# Designing an antibody Fv against a HicB-like antitoxin domain

This site posed a problem of mixed chemistry. Acidic side chains lay among small hydrophobic residues on neighboring strands and helical turns, so a binder had to cover nonpolar surface while accommodating the charges beside it. The target was a HicB-like antitoxin domain-containing protein from Bacillota, possibly a single domain of it.

Target sequence: MKTLSDYMKMNYRMEIVEDAEEGGFVVSFPELSGCLTCGDTKEKAIVNAIDAKRAWFEAALEAGMEINIPGAPSKDI

Starting Fv: VH: QVQLVQSGAEVKKPGASVKVSCKASGYTFTSFFISWVRQAPGQGLEWMGWIKFGYDDTSYNQKLQGRVTMTTDTSTSTAYMELRSLRSDDTAVYYCARADDLLLGVLLYWGQGTLVTVSS VL: DIVMTQSPDSLAVSLGERATINCKSSQSLYHRLFGIIRLTWYQQKPGQPPKLLIYWASTRYSGVPDRFSGSGSGTDFTLTISSLQAEDVAVYYCQSQRFRGYTFGQGTKLEIK

Structure prediction before any mutation:
Amino acid sequence: MKTLSDYMKMNYRMEIVEDAEEGGFVVSFPELSGCLTCGDTKEKAIVNAIDAKRAWFEAALEAGMEINIPGAPSKDI
Amino acid sequence: QVQLVQSGAEVKKPGASVKVSCKASGYTFTSFFISWVRQAPGQGLEWMGWIKFGYDDTSYNQKLQGRVTMTTDTSTSTAYMELRSLRSDDTAVYYCARADDLLLGVLLYWGQGTLVTVSS
Amino acid sequence: DIVMTQSPDSLAVSLGERATINCKSSQSLYHRLFGIIRLTWYQQKPGQPPKLLIYWASTRYSGVPDRFSGSGSGTDFTLTISSLQAEDVAVYYCQSQRFRGYTFGQGTKLEIK
């Protein structure tokens, strides 16, 4: 039903945390199980996160996995 | 599905440079890192570095003393590894490998390897 | 930098017997933010690229026989083959990821006694 392009347009929550031990930043999408990455700077980490999300959807679609719709109740109006 | 196909074997003299190509197919090239790993005859694996699409997202093994440069060409889905100032101990099989999209830091898909021989 | 040290360098084991390969890292491989252990095991047969066996210290990759298992925490890790088969003759590598880089152990050659 939905394509990669459709999912990439949806508003999944992104979490960014500074990694004090190894340096840099860790980025995750909590609504997409296992969709994580990192980068030296916030800017690189965000770019890497968008790429990780794309890769996650590609693999999930190929495997026929169920993909969560972003969790805020919106309107079905 | 995912395939990494490398350029053919090369013979070089000390002091020369070599550039190995790795053509990717079966996935969105720009979304993944490509690592380069080499293996001297009878020796273990040595990670050389990684690159992802874009010039600022690289990491290199410091032991290569700044002799390595990794690049990509997104129009051909090809990664390149150039090693300069070759020495006889750079004789090795050179592999490209892609990290898995769902597993952090794992090299799941590997090229067939490229033998580079540096004659002494 | 991180240092990965395997032991032994080579190992000869009779068919059907247990093989044990150890790997030590100079620093912990646990990533607190991801909640994973960044330790991977590969198998490499002559003339072939490495193949993934175990990731996150103890998780078998799809299609890897049950006789392969990984264990360990922090800095000390073990790959175990519970009943050695002829096709298990290979060199085995541990690999870590920290500080935006990968490091391989030196490898352990497994042979049939």
């Amino acid at each position: 039903m939905k394509t990669l392009s459709d999912y990439m347009k949806m508003n999944y929550r992104m979490e960014i945390v500074e990694d004090a031990e190894e340096g840099g930043f860790v980025v995750s999408f909590p609504e997409l199980s296992g969709c994580l990455t990192c980068g030296d700077t916030k800017e690189k980490a965000i770019v890497n996160a968008i790429d990780a999300k794309r890769a996650w959807f590609e693999a999930a679609l190929e495997a026929g996995m169920e993909i969560n719709i972003p969790g805020a109740p919106s309107k079905d109006i | 599905q995912v395939q990494l196909v490398q350029s053919g074997a090369e013979v070089k003299k000390p002091g020369a440079s070599v550039k190995v190509s790795c053509k990717a197919s079966g996935y969105t090239f720009t979304s993944f890192f490509i690592s380069w790993v080499r293996q001297a005859p009878g020796q273990g694996l040595e990670w050389m570095g990684w690159i992802k699409f874009g010039y600022d997202d690289t990491s290199y093994n410091q032991k290569l003393q700044g002799r390595v440069t990794m690049t990509t060409d997104t129009s051909t889905s090809t990664a390149y590894m150039e090693l300069r100032s070759l020495r006889s101990d750079d004789t090795a099989v050179y592999y490209c490998a892609r990290a898995d999209d769902l597993l952090l830091g794992v090299l799941l898909y590997w090229g067939q390897g490229t033998l580079v021989t540096v004659s002494s | 930098d991180i240092v990965m040290t395997q032991s032994p360098d080579s190992l000869a084991v009779s068919l059907g017997e247990r093989a044990t390969i150890n790997c030590k890292s100079s620093q912990s491989l646990y990533h607190r933010l991801f909640g994973i252990i960044r330790l991977t095991w590969y198998q490499q047969k002559p003339g072939q690229p490495p193949k993934l066996l175990i990731y996150w210290a103890s998780t078998r990759y799809s299609g890897v026989p049950d006789r392969f298992s990984g264990s360990g925490s922090g800095t000390d890790f073990t790959l175990t083959i519970s009943s050695l088969q002829a096709e298990d003759v290979a060199v085995y590598y541990c690999q870590s990821q920290r500080f935006r880089g990968y490091t391989f152990g030196q490898g352990t050659k497994l042979e049939i006694k």

The binding effects and structures described here all came from prediction, and none was measured. HC and LC mark the binder's heavy and light chains, each numbered sequentially, and residues without a chain label belong to the target. Each mutant was made from the running best and compared with it.

## The helical face and the acidic loop

S to R at HC position 31 left predicted affinity about the same. In CDR-H1, the arginine lay against D51 as the serine had, without forming a salt bridge. The starting design remained the running best.

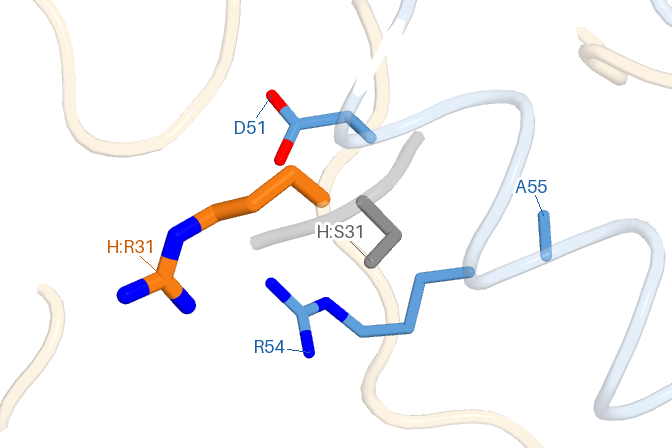
S to R at HC position 31 near D51, R54 and A55, with the old side chain gray, the new one orange and target residues blue. These views use one predicted model apiece and draw its polar contacts as dashes; a bond that most other predictions lack is treated as absent in the text.

F to D at HC position 33, together with F to S at LC position 99, was predicted to impair binding. HC F33 had only grazed N48, while LC F99 had rested against E22 and hydrogen-bonded to it through the backbone. The mutant had no reliable pose, and neither substitution could be blamed separately.

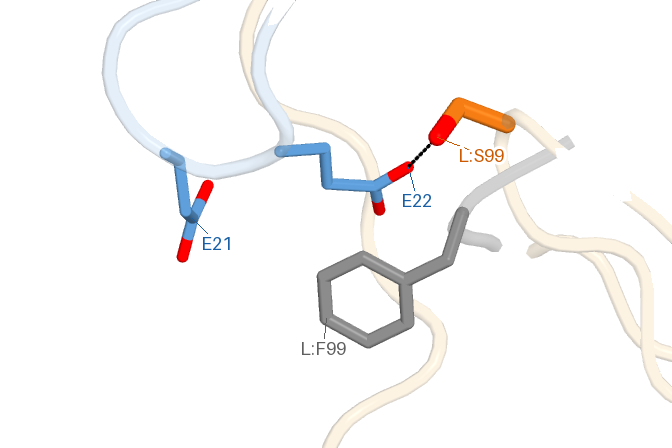
F to S at LC position 99, with target E21 and E22.

K to N at HC position 52 came out behind in the prediction. This CDR-H2 lysine had made a hydrogen bond to N48 and a salt bridge with D51. No dependable pose emerged with asparagine, which probably lacked the reach and charge to serve both helix residues.

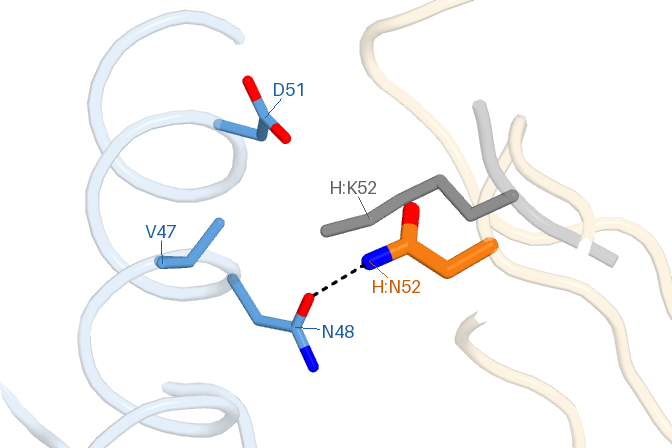
K to N at HC position 52, with target V47, N48 and D51.

L to P at HC position 102 scored about level with the running best and was not kept. The CDR-H3 leucine had leaned on W56, whereas proline only brushed G34, L36, T37 and A52. LC F99 gained contact with C38 and G39, which may have offset the loss.

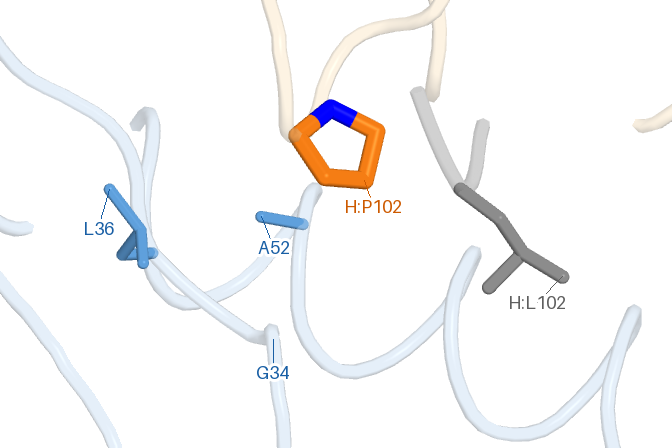
L to P at HC position 102 near G34, L36 and A52, with the old binder overlaid on the new pose.

R to E at LC position 98 was computed to be unfavorable. The CDR-L3 arginine had formed salt bridges with E21 and E22, and the mutant could not be placed with confidence. Repulsion between the new glutamate and that acidic pair was a likely cause.

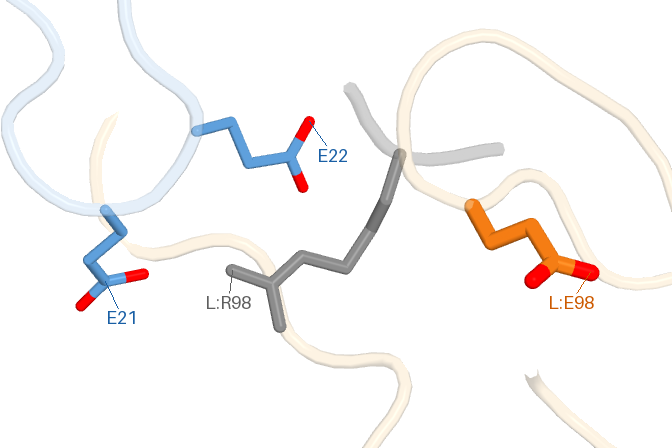
R to E at LC position 98, with target E21 and E22.

## CDR-H3 and CDR-L3 across the helix and strands

With D to Y at HC position 101 and R to N at LC position 98, predicted affinity was much higher, and this mutant became the running best. The aspartate had made no stable contact, but tyrosine lay across D51, A52 and A55. Small alanines plausibly left room for a ring against the helix, and the exchange also removed a negative charge near D51.

LC N98 still touched E22, but the arginine's salt bridges were gone, as was the one between LC R100 and D40. Those ion pairs were evidently dispensable in this setting, although the gain could not be assigned to either substitution alone.

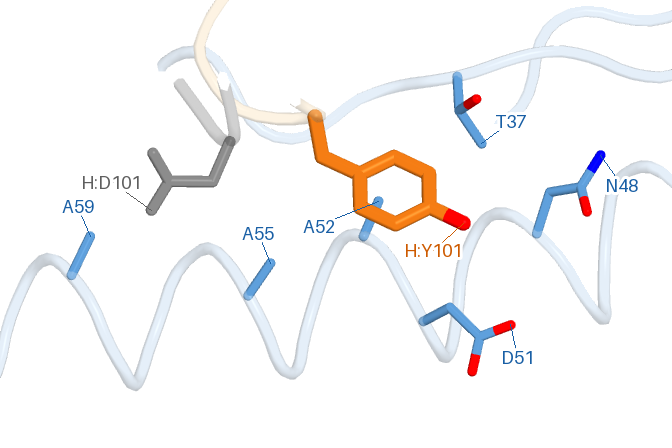
D to Y at HC position 101, with target T37, N48, D51, A52, A55 and A59.

Y to V at HC position 101, combined with L to Y at HC position 104, scored below the running best. Valine reached only A52, and the new tyrosine lost the contact that HC L104 had made with L36. HC S31 also lost hydrogen bonds to D51 and R54, and HC L102 left A59. Reduced coverage at either substituted position could have explained the decline.

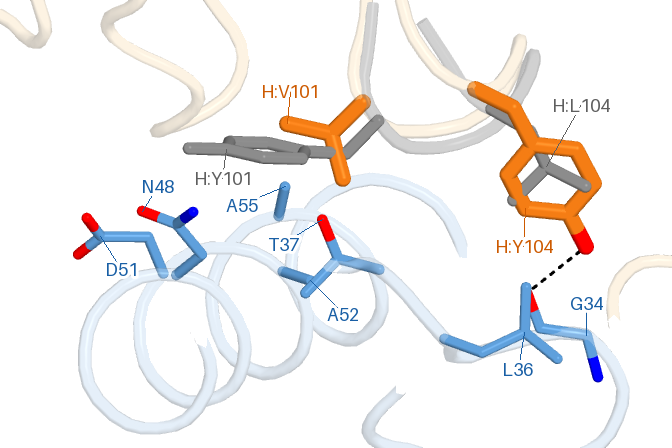
Y to V at HC position 101 and L to Y at HC position 104, with target G34, L36, T37, N48, D51, A52 and A55.

F to I at LC position 99 was predicted to improve binding and was carried forward. Phenylalanine had touched E22 and G23. Isoleucine kept the backbone hydrogen bond to E22 and nestled against E22, C38, G39 and D40, although LC N98 drew back from E22. An aliphatic side chain seemed to fit this glycine-rich surface better than a ring.

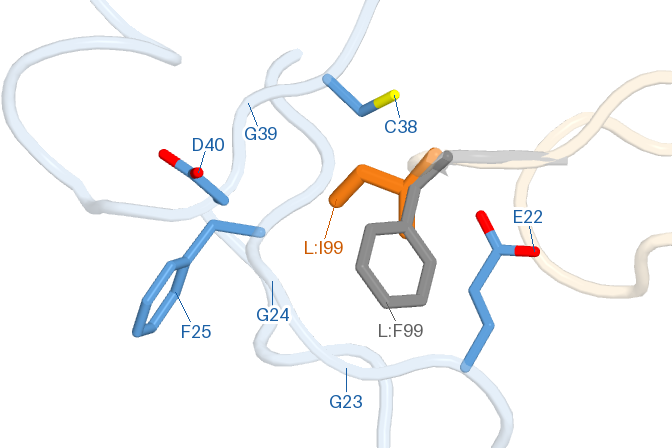
F to I at LC position 99, with target E22, G23, G24, F25, C38, G39 and D40.

The pairing of K to H at HC position 52 with N to E at LC position 98 came out far behind in the prediction, with no trustworthy pose. It removed the lysine that bonded to N48 and D51, and put an acid where asparagine had skimmed E22. Both substitutions plausibly worsened the charge match.

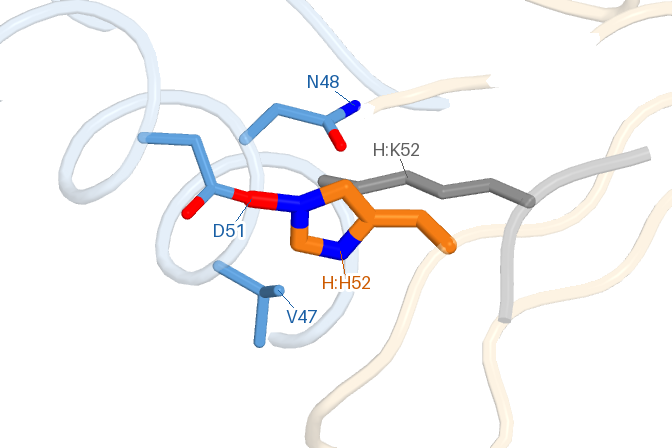
K to H at HC position 52, with target V47, N48 and D51.

## The strand surface and the edges of the site

F to V at LC position 34 was computed to be strongly unfavorable. The CDR-L1 phenylalanine had spanned V26, L36, T37 and C38, while valine reached only V26 and L36. Hydrophobicity alone was apparently insufficient, and the ring's breadth was needed to cover the strands.

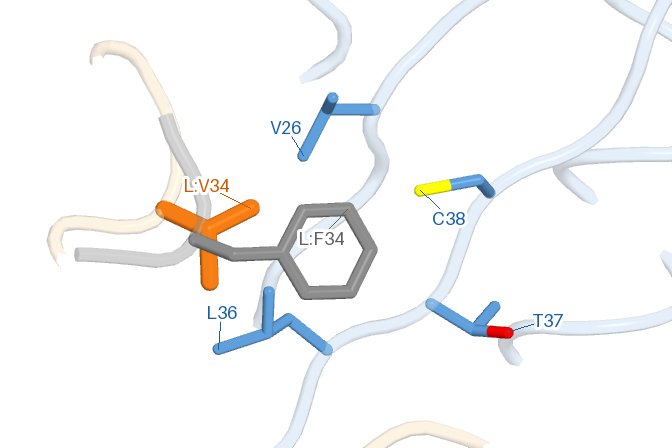
F to V at LC position 34, with target V26, L36, T37 and C38.

Predicted affinity was higher with S in place of F at HC position 29, and this mutant became the running best. Phenylalanine had no lasting target contact, and serine hardly reached R54. HC T30 now met D51, while HC S31 traded its earlier contacts with D51 and R54 for a backbone hydrogen bond to D51. CDR-H1 may have settled differently, but the contacts did not clearly explain the gain.

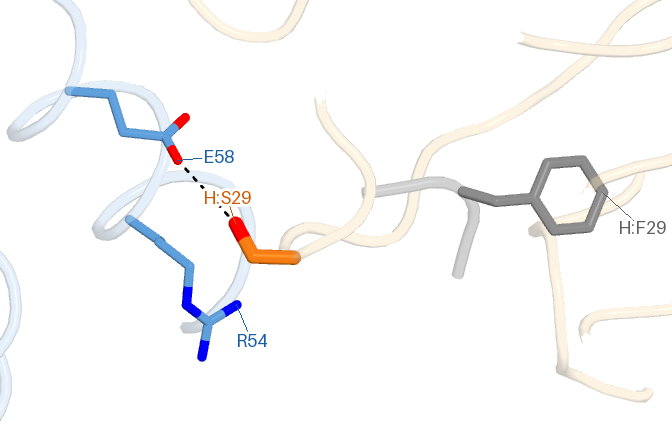
F to S at HC position 29 near R54 and E58, with the old binder overlaid on the new pose.

I to L at LC position 99 made little difference to predicted binding, so isoleucine stayed. Leucine preserved the backbone bond to E22 and covered nearly the same surface, touching G23 instead of G24, while LC H31 gained a hydrogen bond to E22. Either branched shape appeared to fit.

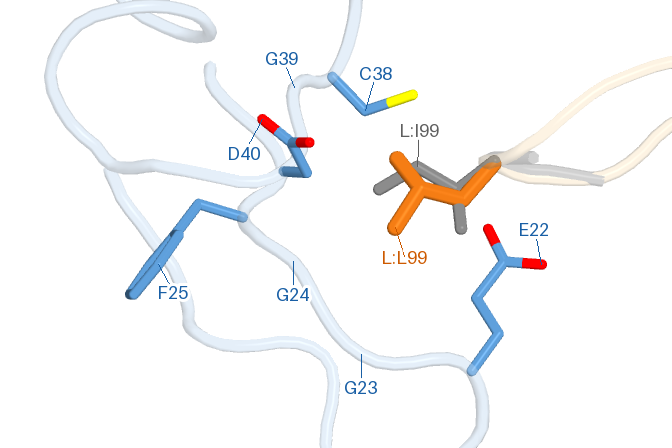
I to L at LC position 99, with target E22, G23, G24, F25, C38, G39 and D40.

L to W at LC position 33 was computed to be roughly neutral and was not adopted. Both residues rested on V17, D19 and V26, so the larger ring found no new partners.

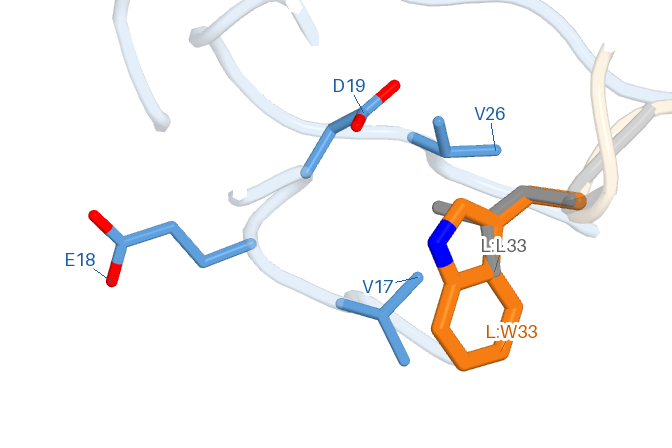
L to W at LC position 33, with target V17, E18, D19 and V26.

## The helix around V47, N48 and D51

K to R at HC position 52 was predicted to impair binding. Arginine kept the D51 salt bridge but gave up the N48 hydrogen bond, instead lying against V47 and bonding to its backbone. HC S31 lost its bond to D51, and new contacts from HC T30 to R54 and E58 and from HC Y101 to N48 did not compensate. Lysine's geometry seemed to matter as well as its charge.

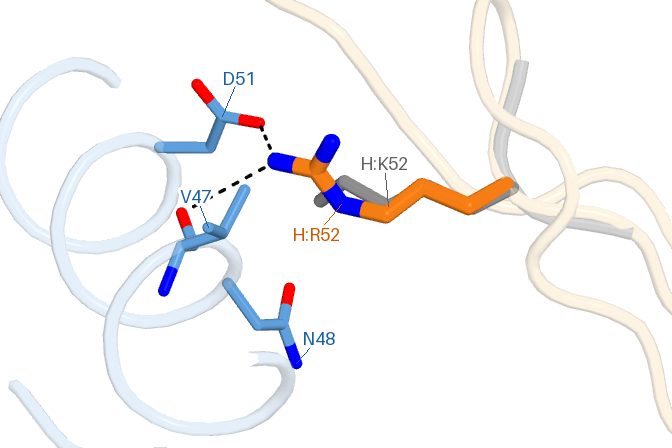
K to R at HC position 52, with target V47, N48 and D51.

T to N at HC position 30, made with K to H at HC position 52, scored below the running best. Asparagine lost the threonine's contact with D51. Histidine hydrogen-bonded to D51 but reproduced neither the salt bridge nor the N48 bond. HC Y101 gained a bond to D51 as HC S31 lost one, and HC D57 approached the like-charged D40. The result fitted a preference for lysine without isolating it.

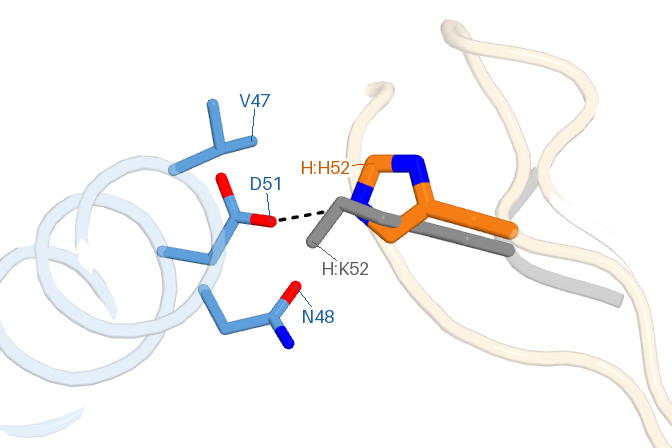
K to H at HC position 52, with target V47, N48 and D51.

Y to W at HC position 55 came out about even in the prediction and was not retained. Either CDR-H2 ring sat against V47, suggesting that tyrosine already covered the available surface.

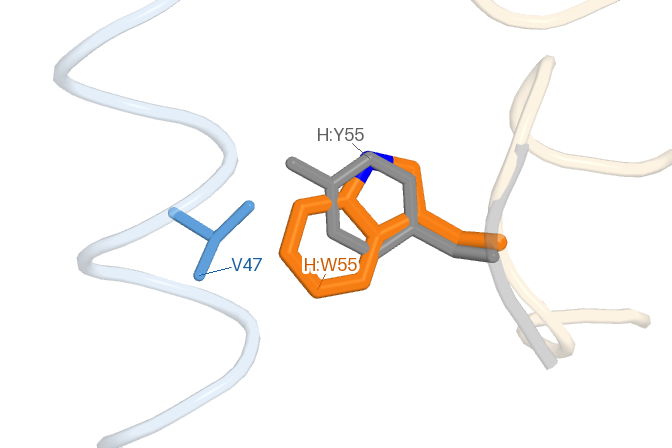
Y to W at HC position 55, with target V47.

F to Y at HC position 33 left predicted affinity essentially unchanged, and phenylalanine was kept. Tyrosine maintained the contact with N48 and added a hydrogen bond to it, perhaps only repaying the cost of taking those groups out of water.

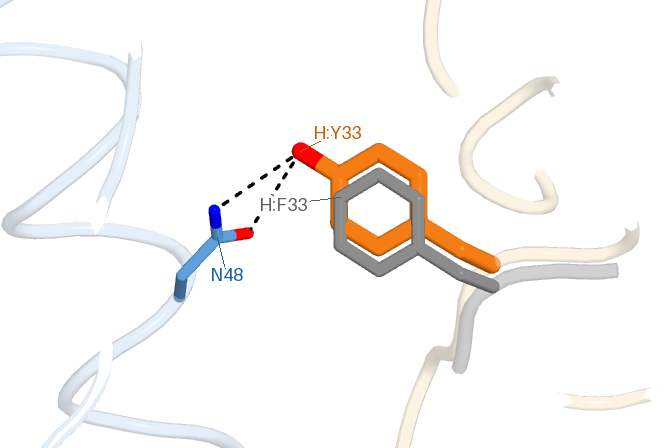
F to Y at HC position 33, with target N48.

## The interface as a whole

The best design overall carried F to S at HC position 29, D to Y at HC position 101, R to N at LC position 98 and F to I at LC position 99. It scored far above the starting design in predicted binding, with a confidently modelled interface.

Final Fv: VH: QVQLVQSGAEVKKPGASVKVSCKASGYTSTSFFISWVRQAPGQGLEWMGWIKFGYDDTSYNQKLQGRVTMTTDTSTSTAYMELRSLRSDDTAVYYCARADYLLLGVLLYWGQGTLVTVSS VL: DIVMTQSPDSLAVSLGERATINCKSSQSLYHRLFGIIRLTWYQQKPGQPPKLLIYWASTRYSGVPDRFSGSGSGTDFTLTISSLQAEDVAVYYCQSQNIRGYTFGQGTKLEIK

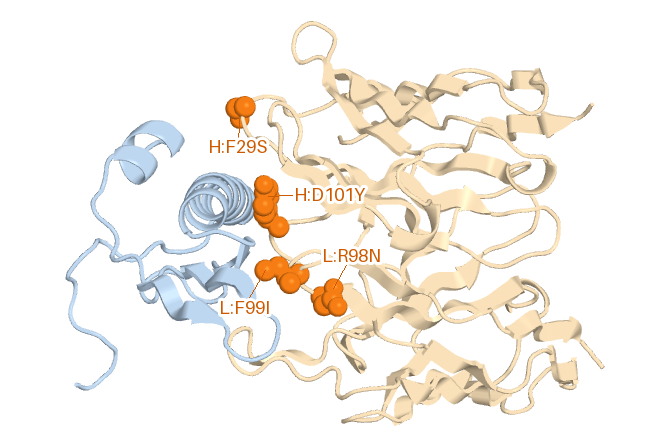
The final complex, with the target pale blue, the binder pale orange and side chains that differ from the start shown as orange spheres.

On the helix, the predictions favored lysine at HC position 52, linking N48 and D51, and tyrosine at HC position 101 over D51, A52 and A55, though that tyrosine was never tested alone. Serine was preferred to phenylalanine at HC position 29. On the strands, they favored a broad ring at LC position 34 and isoleucine or leucine at LC position 99, beside C38 and G39. HC L104 covered L36, while LC H31 and LC R38 supplied polar partners for D19 and E22.

The predictions argued against replacing HC K52, even with arginine, against shrinking LC F34, and against an acid at LC position 98, where neutral asparagine was acceptable. Larger side chains at HC positions 31, 33 and 55 or LC position 33 brought no clear computed benefit.